Interviewer: The target is an anti-sigma factor antagonist from Micromonospora: MHTKPGQLLSTSVADLRITLTNIGGHLLRVSVAGEVDFATSDELRAALDAVLADLTGTPVEVDLAEVPFLDSSGVHALLDAYAGAADRDCRLVVANAQPVVRRVLEITGVLALLGLAPAGR

The starting nanobody, numbered sequentially along its chain, is: QVQLQESGGGLEQPGGSLRLSCATSGVSGPILSIGWYRQAPGKQRELVATFRRRRGAYYADFVEGRFTISRDNAKNTVYLQMNGLRPEDTAVYYCHALIFDAEDGEIRSYWGQGTQVTVSS

The predicted pose of the binder on its target:
Amino acid sequence: MHTKPGQLLSTSVADLRITLTNIGGHLLRVSVAGEVDFATSDELRAALDAVLADLTGTPVEVDLAEVPFLDSSGVHALLDAYAGAADRDCRLVVANAQPVVRRVLEITGVLALLGLAPAGR
Amino acid sequence: QVQLQESGGGLEQPGGSLRLSCATSGVSGPILSIGWYRQAPGKQRELVATFRRRRGAYYADFVEGRFTISRDNAKNTVYLQMNGLRPEDTAVYYCHALIFDAEDGEIRSYWGQGTQVTVSS
């Protein structure tokens, strides 16, 4: 018996789609698709933590273009990643946030902390 | 095809012990995290313990030192030693892994079928 959940109501887990792209050897892009909330934020944390564990000095860009919703658990996941990046001398930035998500990141101070100038929408 | 097979669940008395096993197969890329979640009736699935690549083990606060995650890489198996069991530990326990697929650059979430742990009151 093999499980490919697509899980039913009893498991209620929404998955993120996370893709890694190496941009010319000088930037690692982590593209995130889906809603980032309490059900999915651990996946984002684990993915970013794993990415950063293998890096020294390489900038990391978290591309939020396909994230239509992000709540406080998502903010905490990004803040944890920021702390992990600092430990490895890696700059971590966020990019392409949709207007609703960008507002959350502005209100919580994430954009100011990470130092990324807002990308055009 | 990635497969996660849990075993070791069962019925225990308060204060008792169980050891859960999760055997992995079909893995062709790096495992970024692997560990255990649980879901009690009427509750959302929650993290119990997980290994994160190069970072070590993480435990939820409610574990309070009672559970220990470990692994045997030669057997491709992750264990959860559960001691000091309480009625509130009653849940279905799921093995979960995040695995990087180098062919398409995606990080994918995989879930086992779950194993029932019941602690009588």

All structures and binding effects discussed here are computed predictions rather than experimental measurements.

What happens with p.Gly105Tyr + p.Ile107Leu in the binder?

Designer: In CDR3, Gly105 and Ile107 form backbone-to-backbone hydrogen bonds with target Leu20 and Ile18, respectively. Ile107 also rests against both, and against target Ala47. The variant ranks far worse than the start, with no reliable pose. Pairing with this target strand may need glycine's flexibility, isoleucine's preference for extended backbones, or both.

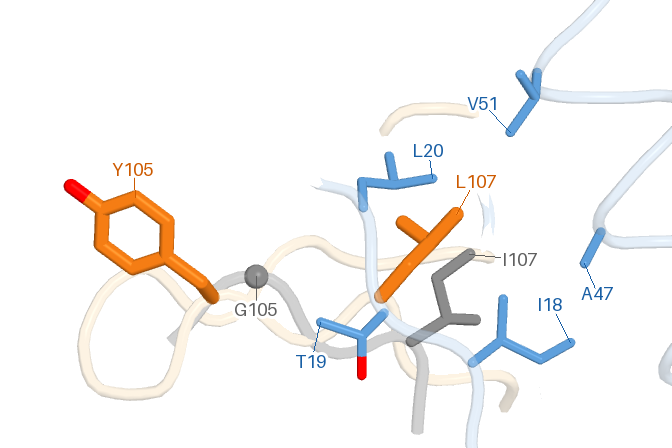
The replacements p.Gly105Tyr + p.Ile107Leu near target Ile18, Leu20 and Ala47, with old side chains gray, new ones orange and target residues blue. These views use one predicted model apiece and draw its polar contacts as dashes; only those that persist from model to model count as bonds in the text.

Interviewer: What about p.Leu32Glu + p.Arg55Tyr?

Designer: Leu32 in CDR1 touches target Ala50, and Arg55 in CDR2 forms a salt bridge with target Asp49 while lying near target Arg88. The pair is predicted to be strongly deleterious, and the binder's placement becomes uncertain. Putting a charge against alanine and removing a salt bridge could each be responsible.

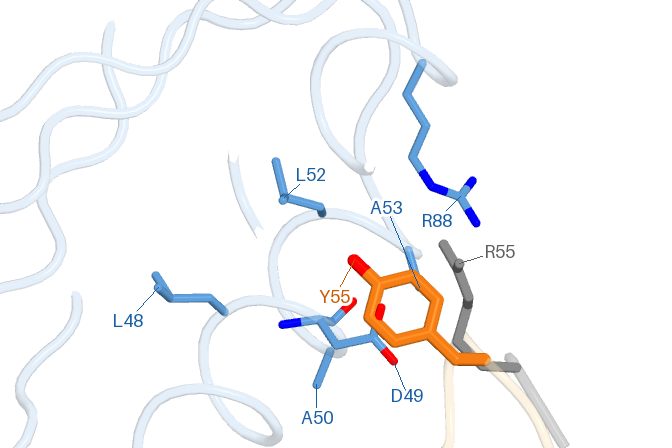
The p.Arg55Tyr replacement, overlaid on the earlier pose, near target Asp49 and Arg88.

Interviewer: And p.Asp104Pro + p.Ser109Tyr, both in CDR3?

Designer: Asp104 only grazes target Thr19, while Ser109 hydrogen-bonds to target Glu43. This ranks far worse and yields no dependable complex. Tyrosine may be too large for serine's place, and proline may distort the loop just before its strand pairing.

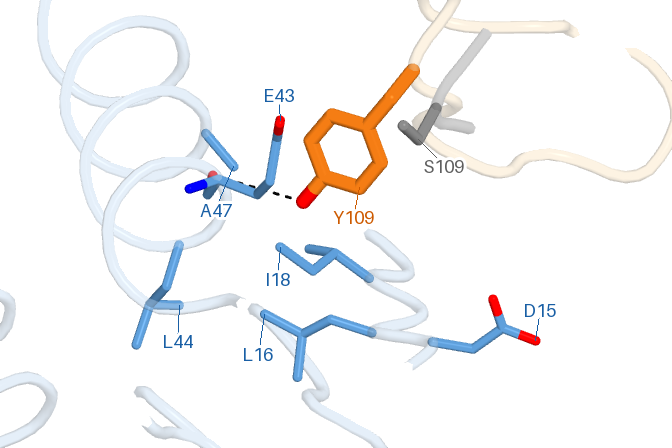
The p.Ser109Tyr replacement beside target Asp15, Ile18 and Glu43.

Interviewer: How does p.Gly105Leu + p.Ser109Asn fare?

Designer: Gly105 pairs with the backbone of target Leu20, and Ser109 bonds to target Glu43. Replacing them is predicted to be highly deleterious, leaving no trustworthy pose. Both sites may need small residues, though neither replacement is seen alone.

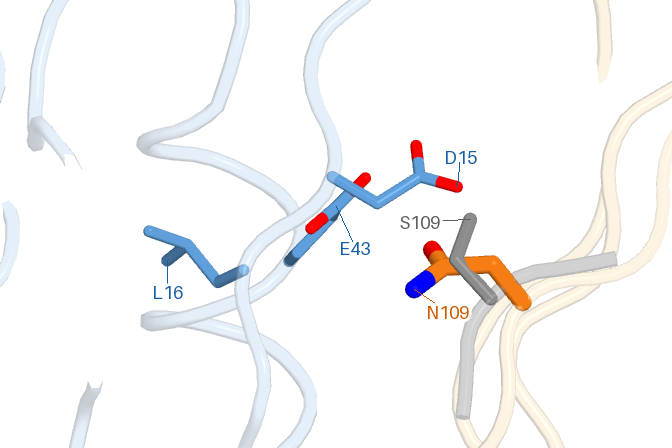
The p.Ser109Asn replacement with target Asp15, Leu16 and Glu43.

Interviewer: What does p.Arg52Lys + p.Arg54Gly do in CDR2?

Designer: Arg52 lies against target Ala46. Arg54 touches Ala53 on the same target helix and forms a salt bridge with its Asp54. The variant ranks far worse, so the start remains the running best. Its contacts cannot be assigned, but glycine might loosen the loop, or lysine might fit the helix poorly.

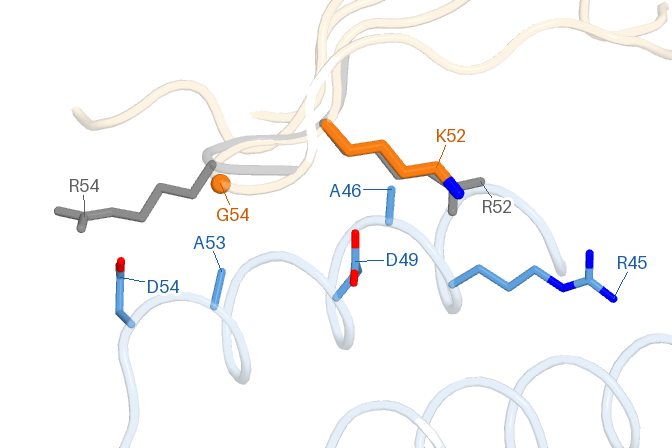
The replacements p.Arg52Lys + p.Arg54Gly, overlaid on the earlier pose, near target Ala46, Ala53 and Asp54.

Interviewer: And p.Arg54Glu + p.Glu103Ala?

Designer: Arg54 has those contacts with target Ala53 and Asp54, while Glu103 in CDR3 has no consistent partner. This variant ranks better and becomes the running best. The pose shifts, and binder Glu54 still touches target Ala53 without the salt bridge. That bridge therefore seems dispensable, although the contacts don't explain the gain or show which replacement supplies it.

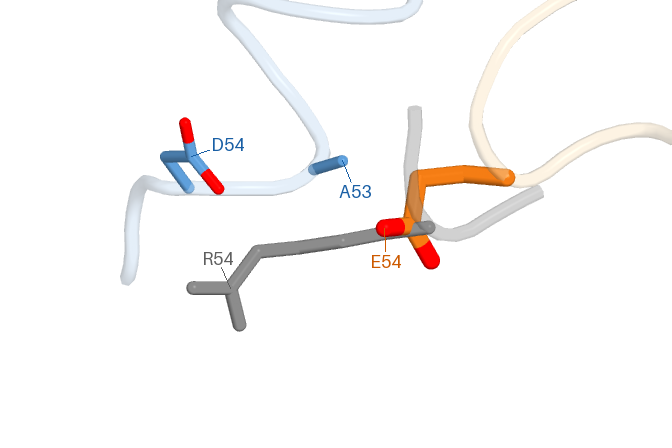
The p.Arg54Glu replacement beside target Ala53 and Asp54.

Interviewer: From there, what about p.Arg55Tyr + p.Arg108Met?

Designer: Arg55 pairs its charge with target Asp49, and Arg108 in CDR3 makes no lasting target contact. The prediction is strongly deleterious, with no settled pose. Both variants containing Tyr55 fare badly, which suggests that the bridge to target Asp49 matters.

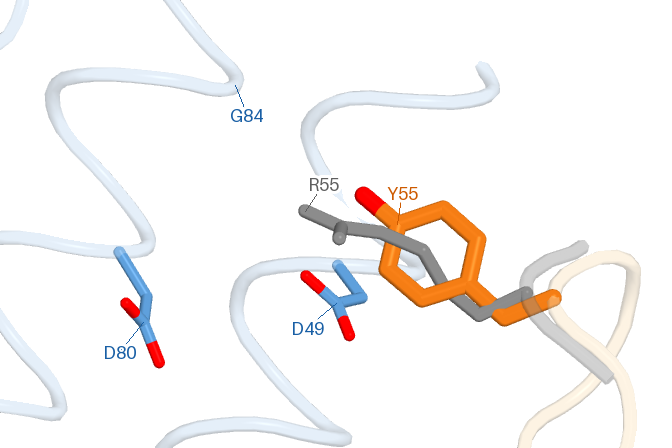
The p.Arg55Tyr replacement, overlaid on the earlier pose, near target Asp49 and Asp80.

Interviewer: What comes of p.Leu32Phe + p.Ile34Leu in CDR1?

Designer: Leu32 sits against target Ala50, and Ile34 has no regular contact with the target. The pair is predicted to be beneficial and joins the running best. Phe32 keeps the Ala50 contact, while the binder's framework Arg45 gains a salt bridge with target Glu43, touches target Ala39 and hydrogen-bonds to its backbone. The ring may cover the small alanine better, or Leu34 may adjust how the binder sits.

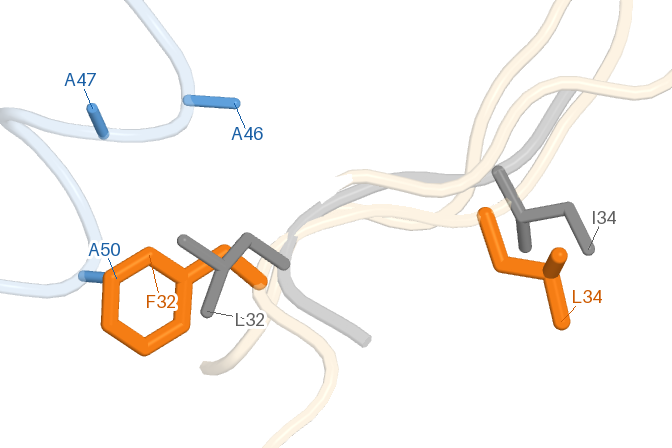
The replacements p.Leu32Phe + p.Ile34Leu with target Ala46, Ala47 and Ala50.

Interviewer: How about p.Pro30Ser + p.Tyr58Ile?

Designer: Pro30 in CDR1 has no stable target contact, and Tyr58 in CDR2 just brushes target Arg45. The variant is predicted to be neutral and is not kept. Neither new residue engages the target. Binder Arg53 gains a hydrogen bond to the backbone of target Ala50, while binder Arg45 loses target Ala39. These changes may offset each other or simply matter little.

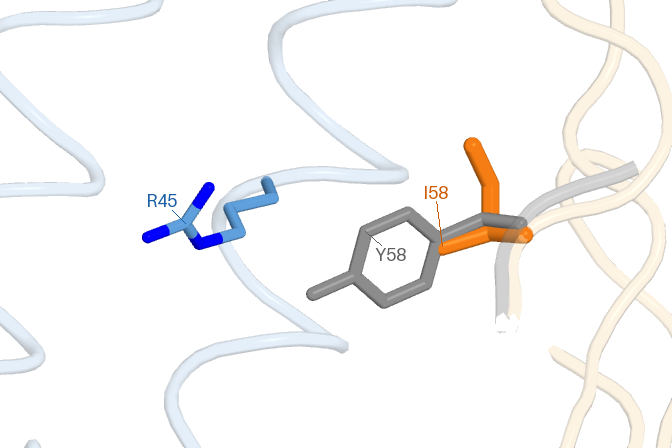
The p.Tyr58Ile replacement near target Arg45.

Interviewer: And p.Ser33Lys + p.Leu98Phe?

Designer: Ser33 in CDR1 lightly touches target Ala46, and Leu98 in CDR3 nestles against target Glu43, Ala46 and Ala47. This ranks far worse. In a shifted pose, Lys33 forms salt bridges with target Asp42 and Glu43, and binder Tyr37 and His96 gain hydrogen bonds to that glutamate. Phe98 touches target Ile18 and Glu43 but leaves both alanines, and binder Arg45 loses target Asp15 and Ala39. The added polar contacts apparently cannot make up for a disturbed fit against the helix.

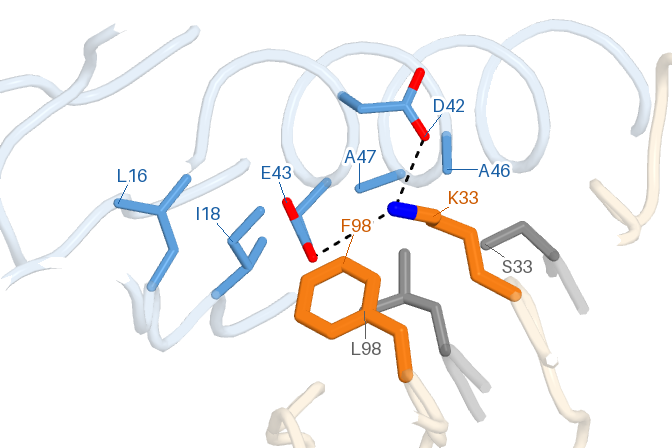
The replacements p.Ser33Lys + p.Leu98Phe among target Ile18, Asp42, Glu43, Ala46 and Ala47.

Interviewer: What happens with p.Arg52His + p.Tyr58Val?

Designer: In the running best, Arg52 bridges to target Asp42 and Asp49 but lies near the positive target Arg45, which Tyr58 grazes. The variant ranks better and is carried forward. The pose shifts, with His52 hydrogen-bonding to target Asp42 and resting against target Asp42, Arg45 and Ala46. Val58 only skims that aspartate. Binder Arg53 gains a hydrogen bond to the backbone of target Ala50, while binder Arg45 releases target Ala39. A compact, mostly neutral histidine plausibly fits well and relieves repulsion, though Val58 may contribute.

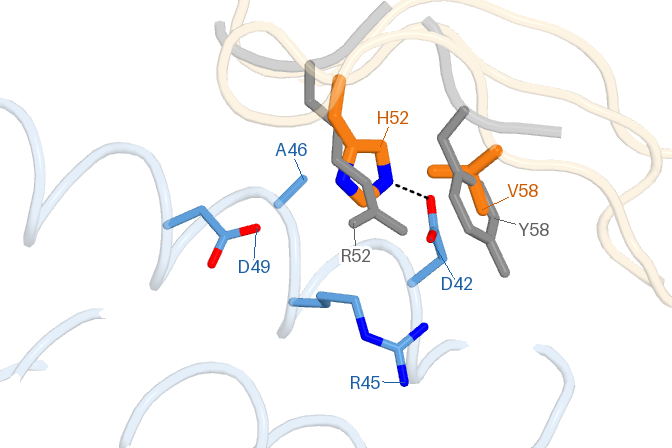
The replacements p.Arg52His + p.Tyr58Val with target Asp42, Arg45, Ala46 and Asp49.

Interviewer: What is the prediction for p.Arg55Lys + p.Ser109Asn?

Designer: Arg55 now lies along target Arg45 and bridges to target Asp49. Ser109 touches target Asp15 and bonds to target Glu43. The pair is predicted to be strongly deleterious, and no reliable arrangement emerges. Lysine keeps the charge and asparagine stays polar, so exact shape probably matters at one or both sites.

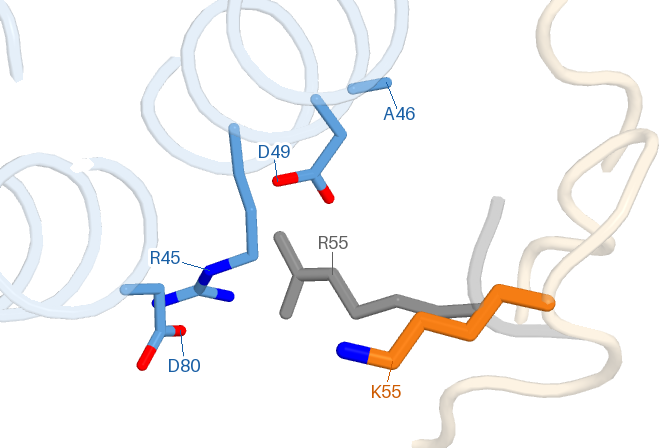
The p.Arg55Lys replacement, overlaid on the earlier pose, near target Arg45 and Asp49.

Interviewer: And for p.Leu98Tyr + p.Ser109Gly?

Designer: Leu98 covers target Glu43, Ala46 and Ala47, while Ser109 meets target Asp15 and Glu43. The variant ranks far worse, with its placement unresolved. Tyrosine may crowd the helix, and glycine lacks serine's hydroxyl, so being small may not be enough at binder position 109.

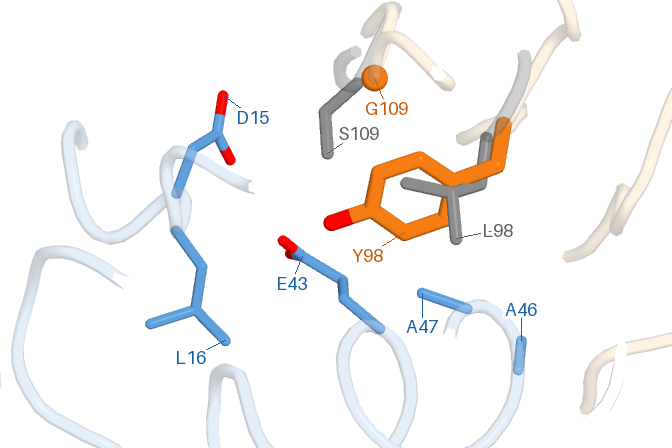
The replacements p.Leu98Tyr + p.Ser109Gly, overlaid on the earlier pose, near target Asp15, Glu43, Ala46 and Ala47.

Interviewer: How does p.Phe100Tyr + p.Ser109Glu compare?

Designer: Phe100 in CDR3 leans on target Leu20, and Ser109 sits by the acidic target Asp15 and Glu43. This ranks far worse than the running best and gives no convincing pose. Glutamate would probably be repelled by those acids, and tyrosine's hydroxyl may add a cost at a nonpolar contact.

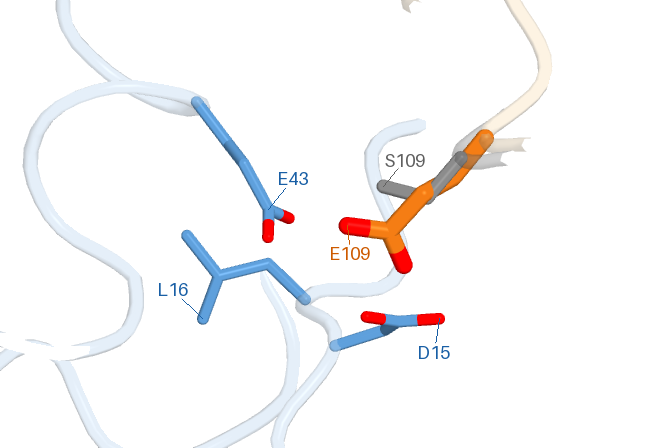
The p.Ser109Glu replacement, overlaid on the earlier pose, near target Asp15 and Glu43.

Interviewer: What about p.Leu98Met + p.Glu106Gly?

Designer: Leu98 contacts target Glu43, Ala46 and Ala47, whereas Glu106 in CDR3 now only brushes target Arg17, Ile18 and Thr19. The variant ranks worse. Met98 retains target Glu43 but loses both alanines, and Gly106 remains marginal to the interface. As with Phe98, the loss suggests that branched leucine fits this surface especially well, although glycine could also slacken the strand pairing.

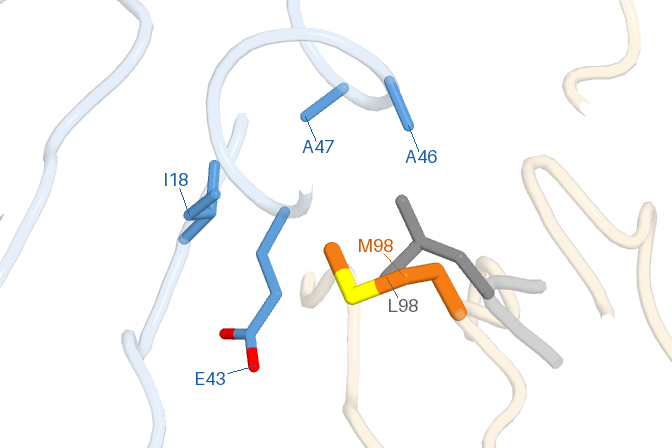
The p.Leu98Met replacement with target Ile18, Glu43, Ala46 and Ala47.

Interviewer: And p.Phe32Trp + p.Arg53Gln?

Designer: Both old residues touch target Ala50. Arg53 in CDR2 also hydrogen-bonds to its backbone and forms a salt bridge with target Asp54. A strongly deleterious effect is predicted, without a pose firm enough to interpret. Tryptophan may be too bulky, and glutamine cannot supply the charge pairing.

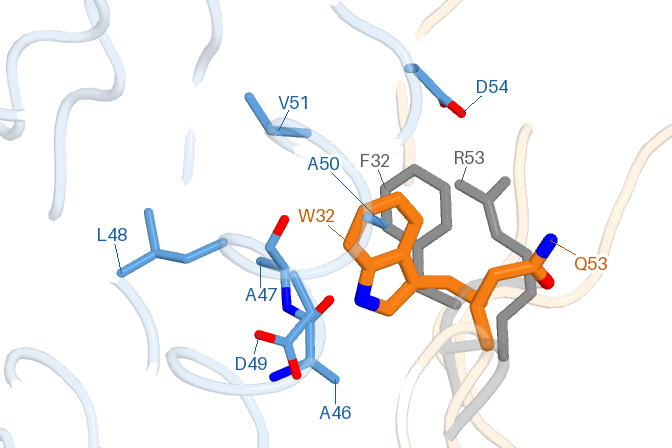
The replacements p.Phe32Trp + p.Arg53Gln, overlaid on the earlier pose, near target Ala50 and Asp54.

Interviewer: What does p.Arg53Gln + p.Glu54Pro do?

Designer: Arg53 holds target Ala50 and Asp54. Binder Glu54 touches target Asp49 and Ala53 and bridges to target Arg88, although it sits near the like-charged target Asp54. The variant ranks far worse. Gln53 merely grazes target Asp49 and Ala50, and Pro54 keeps only target Ala53. Binder His52 gains a hydrogen bond to target Asp49, but binder Ile107 loses target Ala47. The missing salt bridges are a likely cause, perhaps along with proline's constraint on the loop.

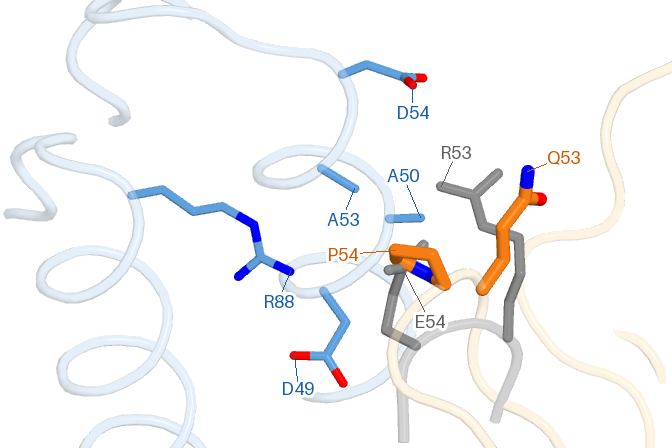
The replacements p.Arg53Gln + p.Glu54Pro with target Asp49, Ala50, Ala53, Asp54 and Arg88.

Interviewer: How does p.Arg53Phe + p.Phe100Tyr fare?

Designer: Arg53 again starts against target Ala50 and Asp54, and Phe100 against target Leu20. The combination is predicted to be highly deleterious. Tyr100 preserves its contact, while Phe53 has no lasting hold on the target. Binder Glu54 no longer lies near target Asp54, but any relief seems insufficient. Losing Arg53 is the likelier cause, though Tyr100 cannot be cleared.

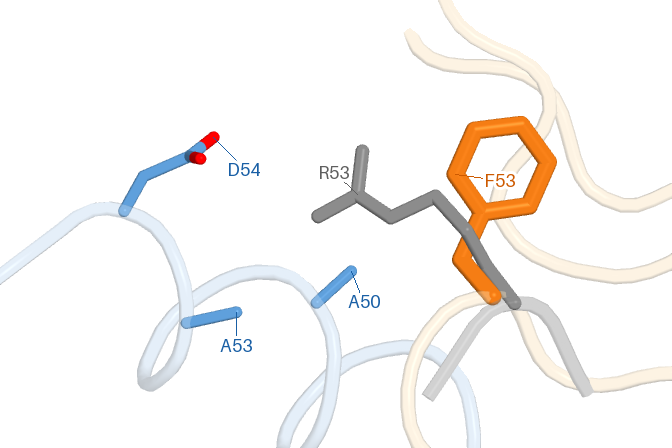
The p.Arg53Phe replacement near target Ala50, Ala53 and Asp54.

Interviewer: Which design is best overall?

Designer: The one carrying p.Leu32Phe + p.Ile34Leu + p.Arg52His + p.Arg54Glu + p.Tyr58Val + p.Glu103Ala. It ranks far better than the start, and its interface is predicted with confidence. Its sequence is: QVQLQESGGGLEQPGGSLRLSCATSGVSGPIFSLGWYRQAPGKQRELVATFHRERGAVYADFVEGRFTISRDNAKNTVYLQMNGLRPEDTAVYYCHALIFDAADGEIRSYWGQGTQVTVSS

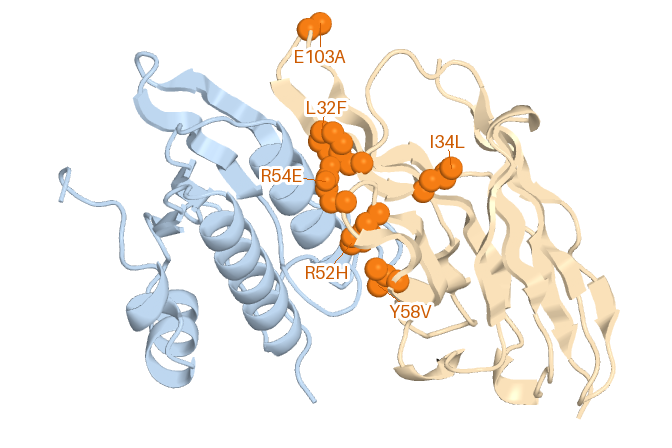
The whole final complex, with the target pale blue, the binder pale orange and side chains that differ from the start as orange spheres.

Interviewer: What does this target want from a binder?

Designer: The predictions favor a binder that pairs with the target's strand and covers the neighboring helix, whose alanines are flanked by acids. Because the replacements come in pairs, preferences at single positions are inferences.

At the strand, they favor Gly105 and Ile107 for backbone pairing with target Leu20 and Ile18, with Phe100 as nonpolar cover. At the helix, they favor hydrophobic side chains of fitting size: Leu98 over target Ala46 and Ala47, and Phe32 over target Ala50. Around these, small, polar Ser109 suits target Glu43, compact His52 suits target Asp42 beside target Arg45, and Arg53 and Arg55 suit target Asp54 and Asp49. Binder position 54 accepts glutamate, which can reach target Arg88. The binder's framework adds Gln44 at target Asp37, Leu47 at target Asp42, and Arg45 and Trp111 at target Asp15, though no variant probes them.

The predictions disfavor variants that remove binder Arg53 or Arg55, enlarge Gly105, replace Ser109, or trade Leu98 for an aromatic residue or methionine. They also favor keeping the close fit over the target's alanines ahead of adding salt bridges.